# Substitutions in a minibinder against a Sporichthya DUF2267 protein

The target is a DUF2267 domain-containing protein from Sporichthya.

Target sequence: MDQDEFIEQVRIRARLSSRSEVERAIAAALETLGEAMANSAAVSLASKLPGEIGDHLRRTAADPEVPRIPIEQFFARVAEREGVPRHAAITHSTAVLKVAGEARRSAPTYVSAESGLSFANLFSGFFGAAARSA

Starting binder: MSEEELADEIVDFVLEFLVQYAAALRAGASEETIRKFLRVMEKKLIELIKKYIEFVKEKEKKEKKKD

Predicted complex (target, then binder):
């Protein structure tokens, strides 16, 4: 799946009318996902996304100054980034996440994450706030 | 199963979890239902991460013996 195909698939599923709306939806969802995921998981996913799509995810996931967000705040955070009501952000994020999953499964399985650097620290803190609040 | 395939399994789980979370919110699930859902999914993710960490530790141990 190339970048234009990714954008078109998101447009259809999110029922959006313009490319700029679709690009905002993609950026908001993936930047927020990078804040929610451990760095290595986000980098692995980003490596399997077409063109510049993965850069949204890398931007937040790779920045050590970006605080990890609690998963409960995920869709509220997407809505803030995208500038839409929360229910729209939920609908748009669903489309983005489904297409990202399809694009990832279409990529060769031997496209490796960088070895030795990322795997020791996978997924730390992903549900940290949820575990504390229980 | 390779290290990359285990990492892919965890990424697949996270994407599917967020889609399910979105669906529950759209359906108007109660705060209690959401909280229980998140705790169940956290436990499943922790088990996948433990499996992955154990795999990496065994791989590193075997590589050290070869060196």
């Amino acid at each position: 799946m190339d970048q234009d195909e990714f954008i078109e698939q998101v447009r259809i599923r999110a029922r959006l009318s313009s490319r700029s709306e679709v690009e905002r939806a993609i950026a908001a969802a993936l930047e927020t996902l990078g804040e929610a995921m451990a760095n290595s998981a986000a980098v692995s996913l980003a490596s399997k996304l077409p063109g510049e799509i993965g850069d949204h995810l890398r931007r937040t996931a790779a920045d050590p100054e970006v605080p990890r967000i609690p998963i409960e705040q995920f869709f509220a955070r997407v809505a803030e980034r995208e500038g839409v009501p929360r229910h729209a952000a939920i609908t748009h994020s669903t489309a983005v996440l489904k297409v990202a999953g399809e694009a990832r499964r279409s990529a060769p399985t031997y496209v490796s994450a960088e070895s030795g650097l990322s795997f020791a620290n996978l997924f730390s803190g992903f549900f940290g706030a949820a575990a504390r609040s229980a | 199963m390779s290290e990359e395939e285990l990492a892919d399994e965890i990424v697949d789980f996270v994407l599917e979890f967020l889609v399910q979370y979105a669906a529950a919110l759209r359906a108007g699930a109660s705060e209690e239902t959401i909280r229980k859902f998140l705790r169940v999914m956290e436990k499943k993710l922790i088990e996948l991460i433990k499996k992955y960490i154990e795999f990496v530790k065994e791989k590193e141990k075997k590589e050290k013996k070869k060196d």

All structures and binding outcomes here are computed predictions, and none comes from an experiment.

## 1. A7M

A7, on the binder's first helix, touches target F119. Following A7M, the binder is predicted to bind more strongly, and this mutant becomes the best design so far.

The methionine lies against target S40 and A41, and neither it nor binder Y52 now touches F119. A long, flexible, nonpolar side chain probably covers a patch of small helical residues that alanine cannot reach.

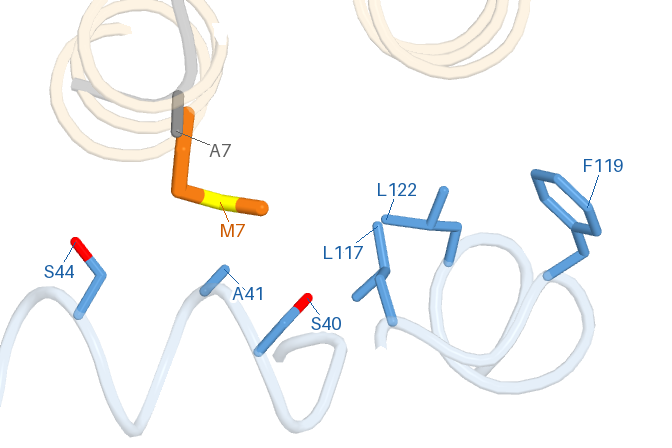
A7M near target S40, A41 and F119, with the old side chain gray, the new one orange and target residues blue. The close-ups each come from a single predicted structure, whose polar contacts are dashed; only those that persist from model to model count as bonds in the text.

## 2. E3D+Y21W

On the binder's first helix, E3 has no lasting contact with the target, while Y21 rests against target I71, E72 and F75. The computed verdict on E3D+Y21W is strongly unfavorable, and the pair is dropped.

D3 stays off the target and W21 keeps the tyrosine's partners, but the binder shifts and its D8 gains contact with target R104. The larger ring may force that movement, although the two substitutions are not tested separately.

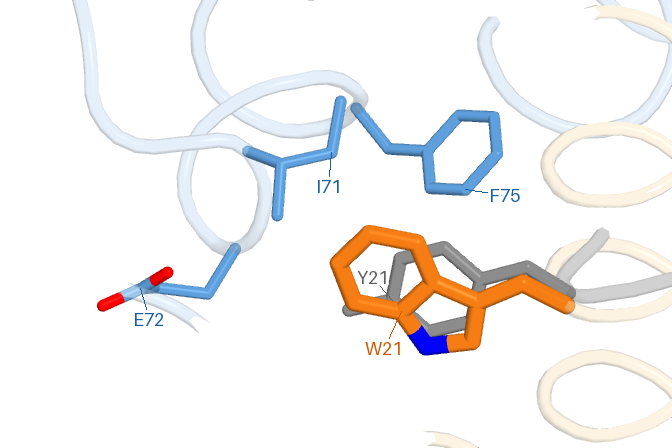
Y21W beside target I71, E72 and F75.

## 3. E3A+E42W

Neither binder glutamate, E3 on the first helix or E42 on the second, holds a steady contact with the target. The modelled interaction of the E3A+E42W mutant gains strength over the best design so far, and both substitutions are carried forward with A7M.

The binder repositions, with A3 grazing target A113 and W42 settling against target I71, F123, F127 and A129. An aromatic ring suits this largely nonpolar patch better than a carboxylate does, which could explain the gain, but a contribution from E3A cannot be separated out.

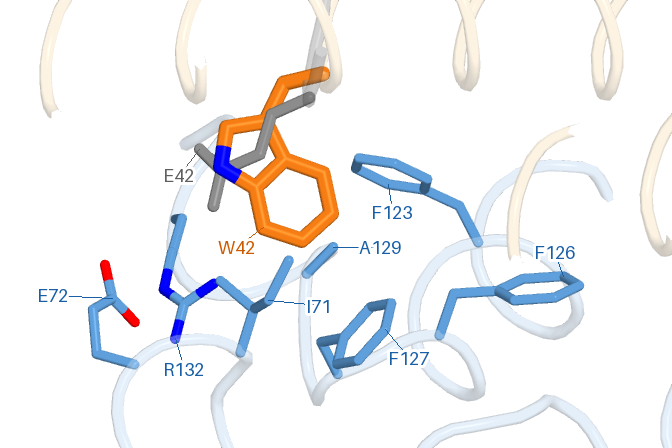
E42W among target I71, F123, F127 and A129.

## 4. E4S

Binder E4, near the start of the first helix, leans on target loop residues T109 and V111. With E4S in the binder, predicted affinity holds, and the substitution is not kept.

Serine only brushes target T109, Y110 and V111, while binder F17 and L45 pick up target F127. Either the loop contact is worth little or the gains elsewhere make up for it.

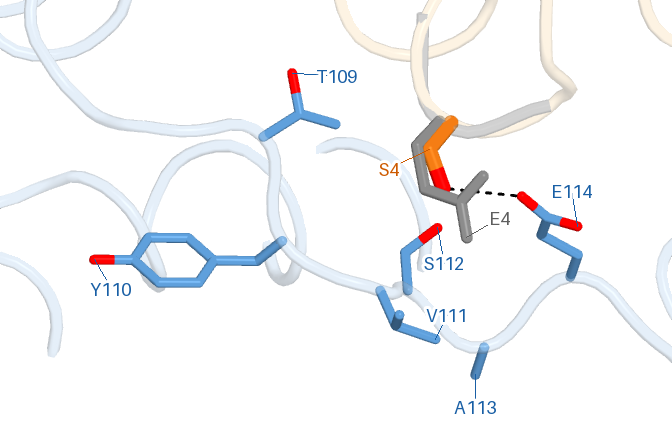
E4S beside the target loop from T109 to E114.

## 5. V11I+L15I

On the binder's first helix, V11 touches target M37, A41, L45 and R104, and L15, a turn along, also meets target L45. Following V11I+L15I, the binder is expected to bind about as strongly as before, so the best design so far stands.

In a shifted pose, I11 adds target S44 and I15 moves to target L97. Binder W42 also reaches target A130, and binder I53 reaches target F123. Similar aliphatic side chains seem tolerated here, though opposing effects could be cancelling.

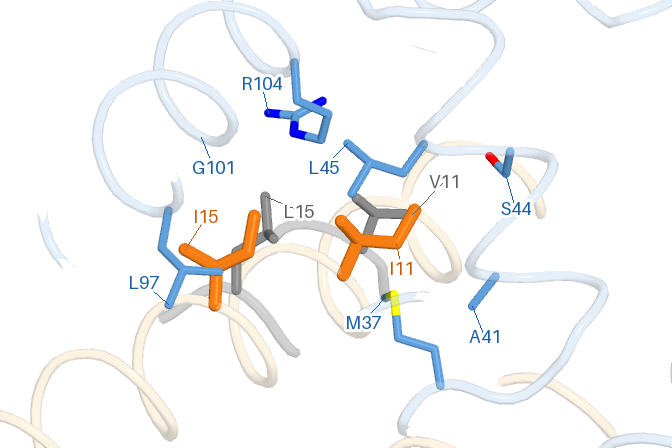
V11I+L15I with target M37, A41, S44, L45, L97 and R104.

## 6. A22F+L38F

A22, on the binder's first helix, sits against target F75, and L38, on the second, meets target I71 and E72. The predicted effect of A22F+L38F on binding is strongly unfavorable, and neither substitution is retained.

The mutant cannot be placed reliably on the target, so there are no new contacts to interpret. One or both rings may be too large for the space available.

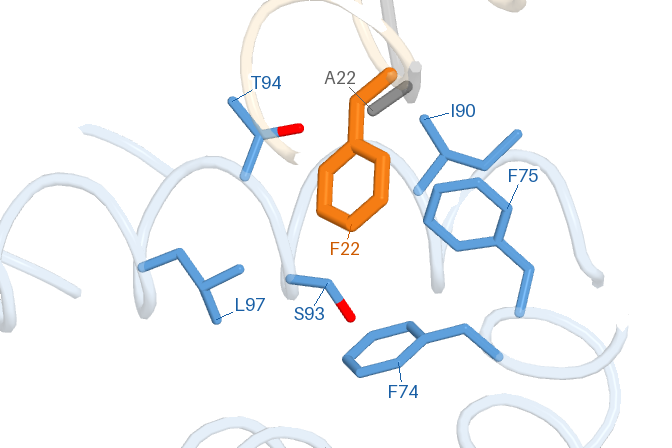
A22F near target F74, F75, I90 and T94.

## 7. V11A

Binder V11 nestles among target M37, A41, L45 and R104. The modelled interaction of the V11A mutant loses a great deal of strength against the best design so far, and valine stays.

Alanine retains only a glancing contact with target R104, and binder L38 loses target E72. Trimming the side chain probably leaves a nonpolar hollow unfilled, a reading consistent with the tolerance of isoleucine in mutant 5.

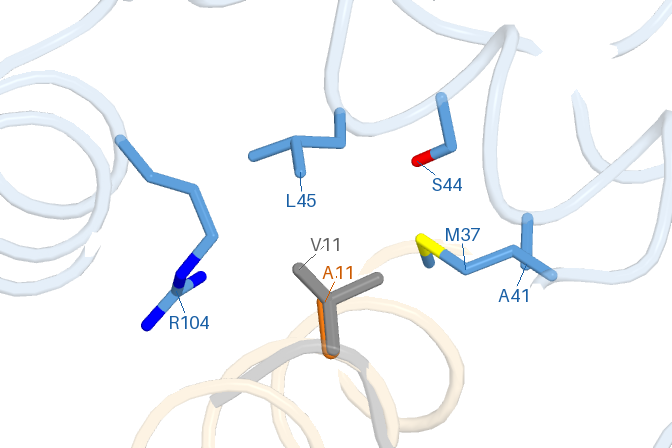
V11A among target M37, A41, L45 and R104.

## 8. L18I

L18, on the binder's first helix, contacts target I71, F74, L97 and F127. When L18I goes into the binder, predicted affinity rises. The best design so far now carries E3A+A7M+L18I+E42W.

Isoleucine exchanges target I71 for F75 and keeps the other partners. Binder L15 moves from target L45 to L33 and L97, and binder F17 gains target F127. Leucine and isoleucine are the same size, so the benefit probably comes from shape: branching nearer the backbone may fit this aromatic cluster better.

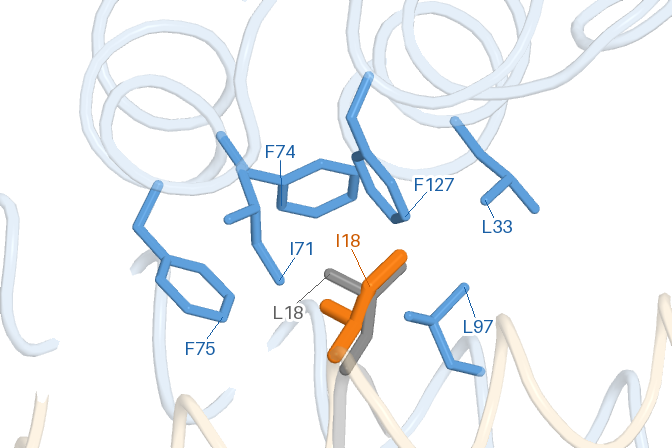
L18I among target I71, F74, F75, L97 and F127.

## 9. V56A

V56 lies well along the binder's second helix and has no persistent target contact. Following V56A, the binder is predicted to bind far more weakly, and the substitution is discarded.

A56 does not engage the target either. Binder D12 loses its packing with target R104 and its salt bridge to R105, and binder V14 loses target F127, while binder M7, L15 and W42 find new partners. Local contacts do not explain the result; valine may help support the binder's own fold.

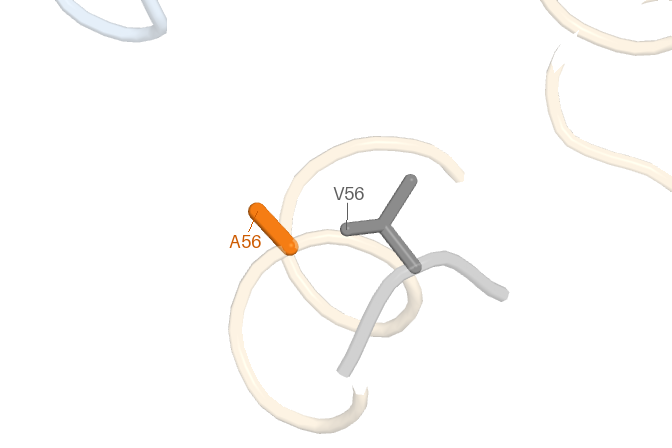
V56A, with no target residue near enough to be drawn.

## 10. V19I

V19, on the binder's first helix, lies against target K98. Evaluated for its effect on binding, V19I gets a strongly unfavorable prediction and is not kept.

Isoleucine adds target L97, but binder I18, W42 and I46 lose target F127, A129 and F123, respectively. The extra carbon may act as a wedge, gaining a local contact while loosening the fit of both helices.

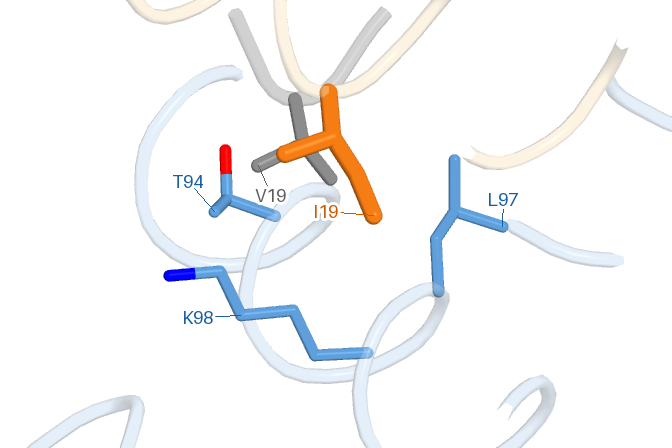
V19I beside target T94, L97 and K98.

## 11. V14I

V14, in the middle of the binder's first helix, touches target M37, F126 and F127. The computed interaction of the V14I mutant is much weaker than that of the best design so far, so valine remains.

I14 keeps M37 and F126 but loses F127. Binder I10, D12 and L15 lose their packing with target F126, R104 and L33, respectively, although L15 and F17 gain other contacts. The site appears sized for valine, with even a little more bulk disturbing its neighbors.

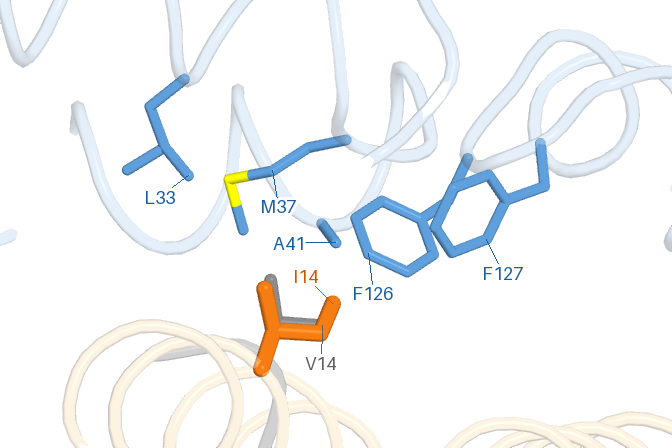
V14I with target L33, M37, F126 and F127.

## 12. F17W

F17, on the binder's first helix, rests on target I71 and F127. With F17W in place, predicted affinity is about unchanged, and the design keeps phenylalanine.

Tryptophan touches the same residues, while binder L45 loses target F127. There seems to be room for a larger ring, but little more target surface for it to cover.

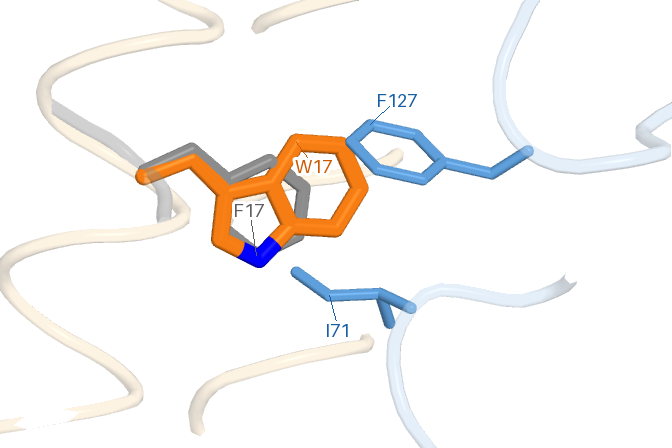
F17W beside target I71 and F127.

## 13. W42R+V56A

On the binder's second helix, W42 contacts target F123, F127 and A129, while V56 has no steady partner on the target. Following W42R+V56A, the binder is expected to bind more weakly, and the pair is dropped.

The pose changes, and A56 remains off the target. R42 forms a salt bridge with target E72, hydrogen-bonds to the backbone of target F126, and lies along F126 and F127. Binder I10, V14 and L15 each lose nonpolar contact. V56A alone gives a larger predicted loss, so the arginine cannot be blamed, and its new interactions may even compensate in part.

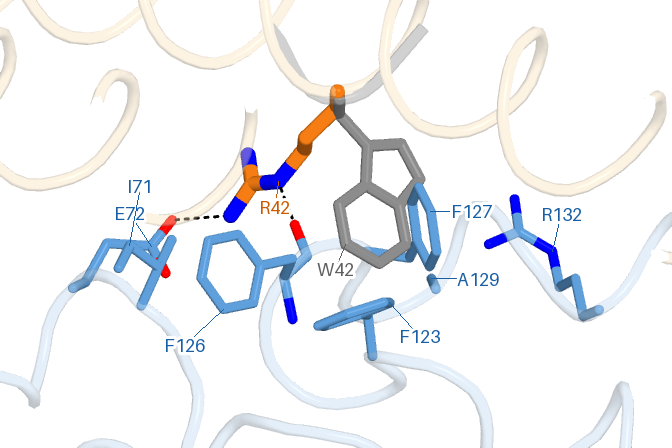
W42R with target E72, F123, F126, F127 and A129.

## 14. M7Q

Binder M7 covers target S40 and A41. The computed call on M7Q is strongly unfavorable, and methionine is retained.

Glutamine touches target F119 instead, and the binder moves. Its I10 trades target F126 for F119 and F123, its V14 trades target M37 for F123, and its V11 loses target A41. Glutamine is about as long as methionine, which suggests that this site needs nonpolar character as well as reach.

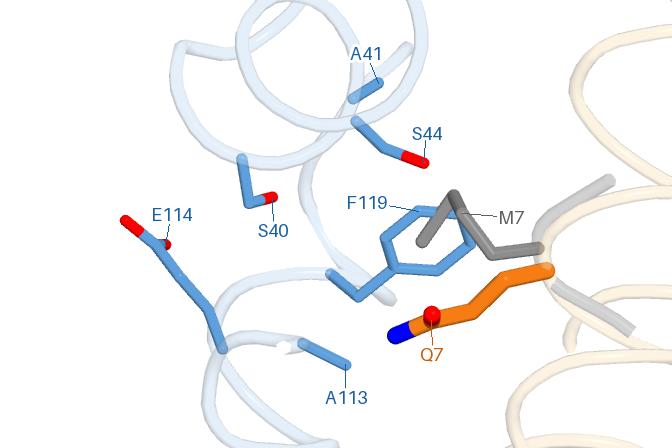
M7Q near target S40, A41, S44 and F119.

## 15. L38W

L38, on the binder's second helix, sits against target I71 and E72. The modelled interaction of the L38W mutant falls far short of the best design so far, and leucine stays.

Tryptophan keeps both partners, but the binder is displaced. Its M7 and L15 gain target S44 and L45, while its I10, D12 and V14 lose their packing with target F126, R104 and F127. The bulky ring probably fits only by moving the first helix out of position.

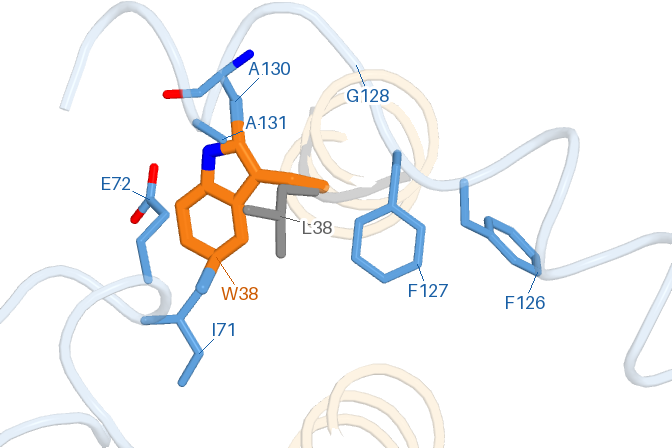
L38W near target I71, E72 and F127, with the old binder laid onto the new pose.

## 16. L15Y

Binder L15 reaches from the first helix to target L33 and L97. When L15Y goes into the binder, predicted affinity falls sharply, and the mutant is set aside.

No dependable bound arrangement emerges. A rigid ring tipped with a hydroxyl is plausibly too large or too polar for a site that takes leucine and, in mutant 5, isoleucine.

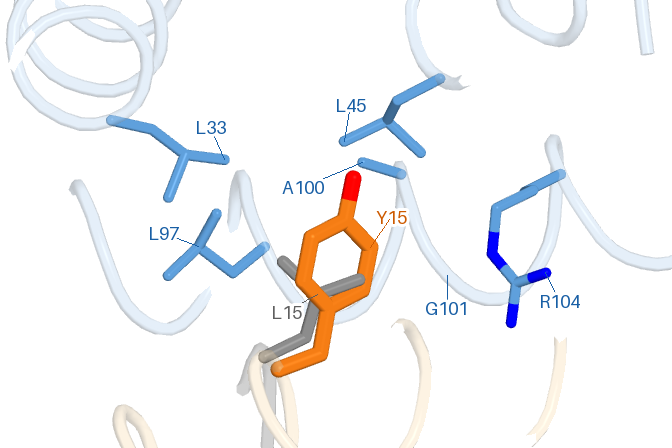
L15Y among target L33, L45, L97 and G101.

## 17. A22F

Binder A22 touches target F75, and this time it is changed on its own. Following A22F, the binder is predicted to bind far more weakly, and alanine remains.

As in mutant 6, the binder's placement is uncertain, probably because a phenyl ring cannot fit where a methyl group sits. A22F could therefore account for that earlier loss by itself, while the effect of L38F remains unknown.

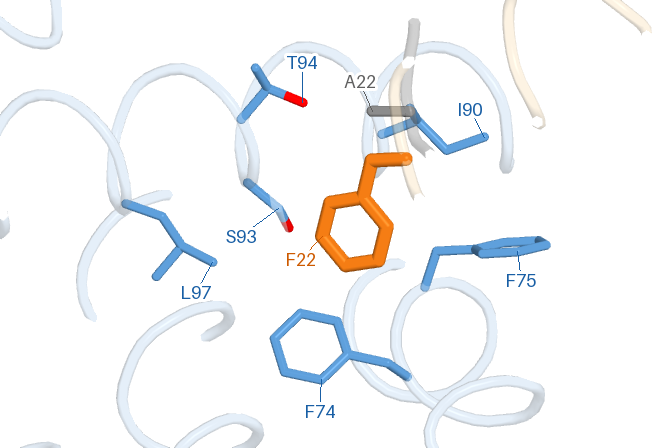
A22F with target F74, F75, I90, T94 and L97.

## The final design

The best design overall is mutant 8, E3A+A7M+L18I+E42W. It is predicted to bind far better than the starting binder, and its interface is modelled with confidence.

Final sequence: MSAEELMDEIVDFVLEFIVQYAAALRAGASEETIRKFLRVMWKKLIELIKKYIEFVKEKEKKEKKKD

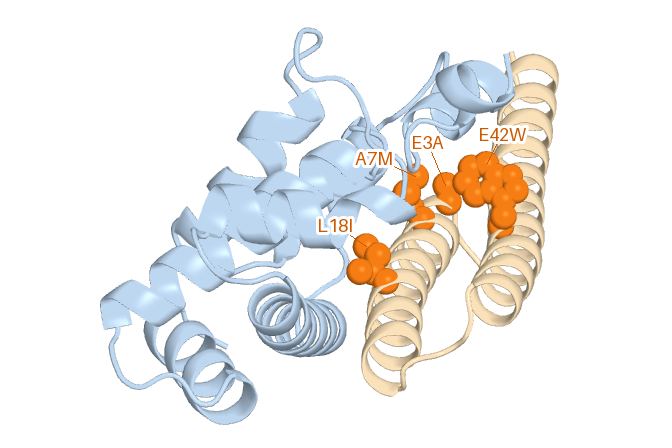
The whole final complex, with the target pale blue, the binder pale orange and side chains that differ from the start as orange spheres.

## What this target wants from a binder

The predictions favor a closely fitted nonpolar face on the binder's first helix. Methionine at 7 reaches target S40 and A41, a branched aliphatic residue at 11 meets target A41 and L45, and valine at 14 fits between target M37, F126 and F127. Leucine at 15 faces target L33 and L97, isoleucine at 18 fits against target F74, F75, L97 and F127, and position 17 accepts phenylalanine or tryptophan. Valine at 19 and alanine at 22 are favored over the larger residues tried.

Alongside this face, binder D8 and D12 form salt bridges with the target's basic patch of K48, R104 and R105, though neither is tested by substitution. On the second helix, binder W42, L45, I46, I49 and I53 cover the target's phenylalanine-rich stretch from F119 to F127. Of these, only position 42 is varied, and tryptophan is favored there in company with E3A.

The predictions argue against shrinking binder position 11, putting a polar amide at 7, or adding bulk at 14, 15, 19, 22, 38 and possibly 21. They also favor keeping binder V56, even though it lies outside the interface. A new local contact often comes with losses elsewhere, so each side chain is best judged by how the whole binder sits on the target.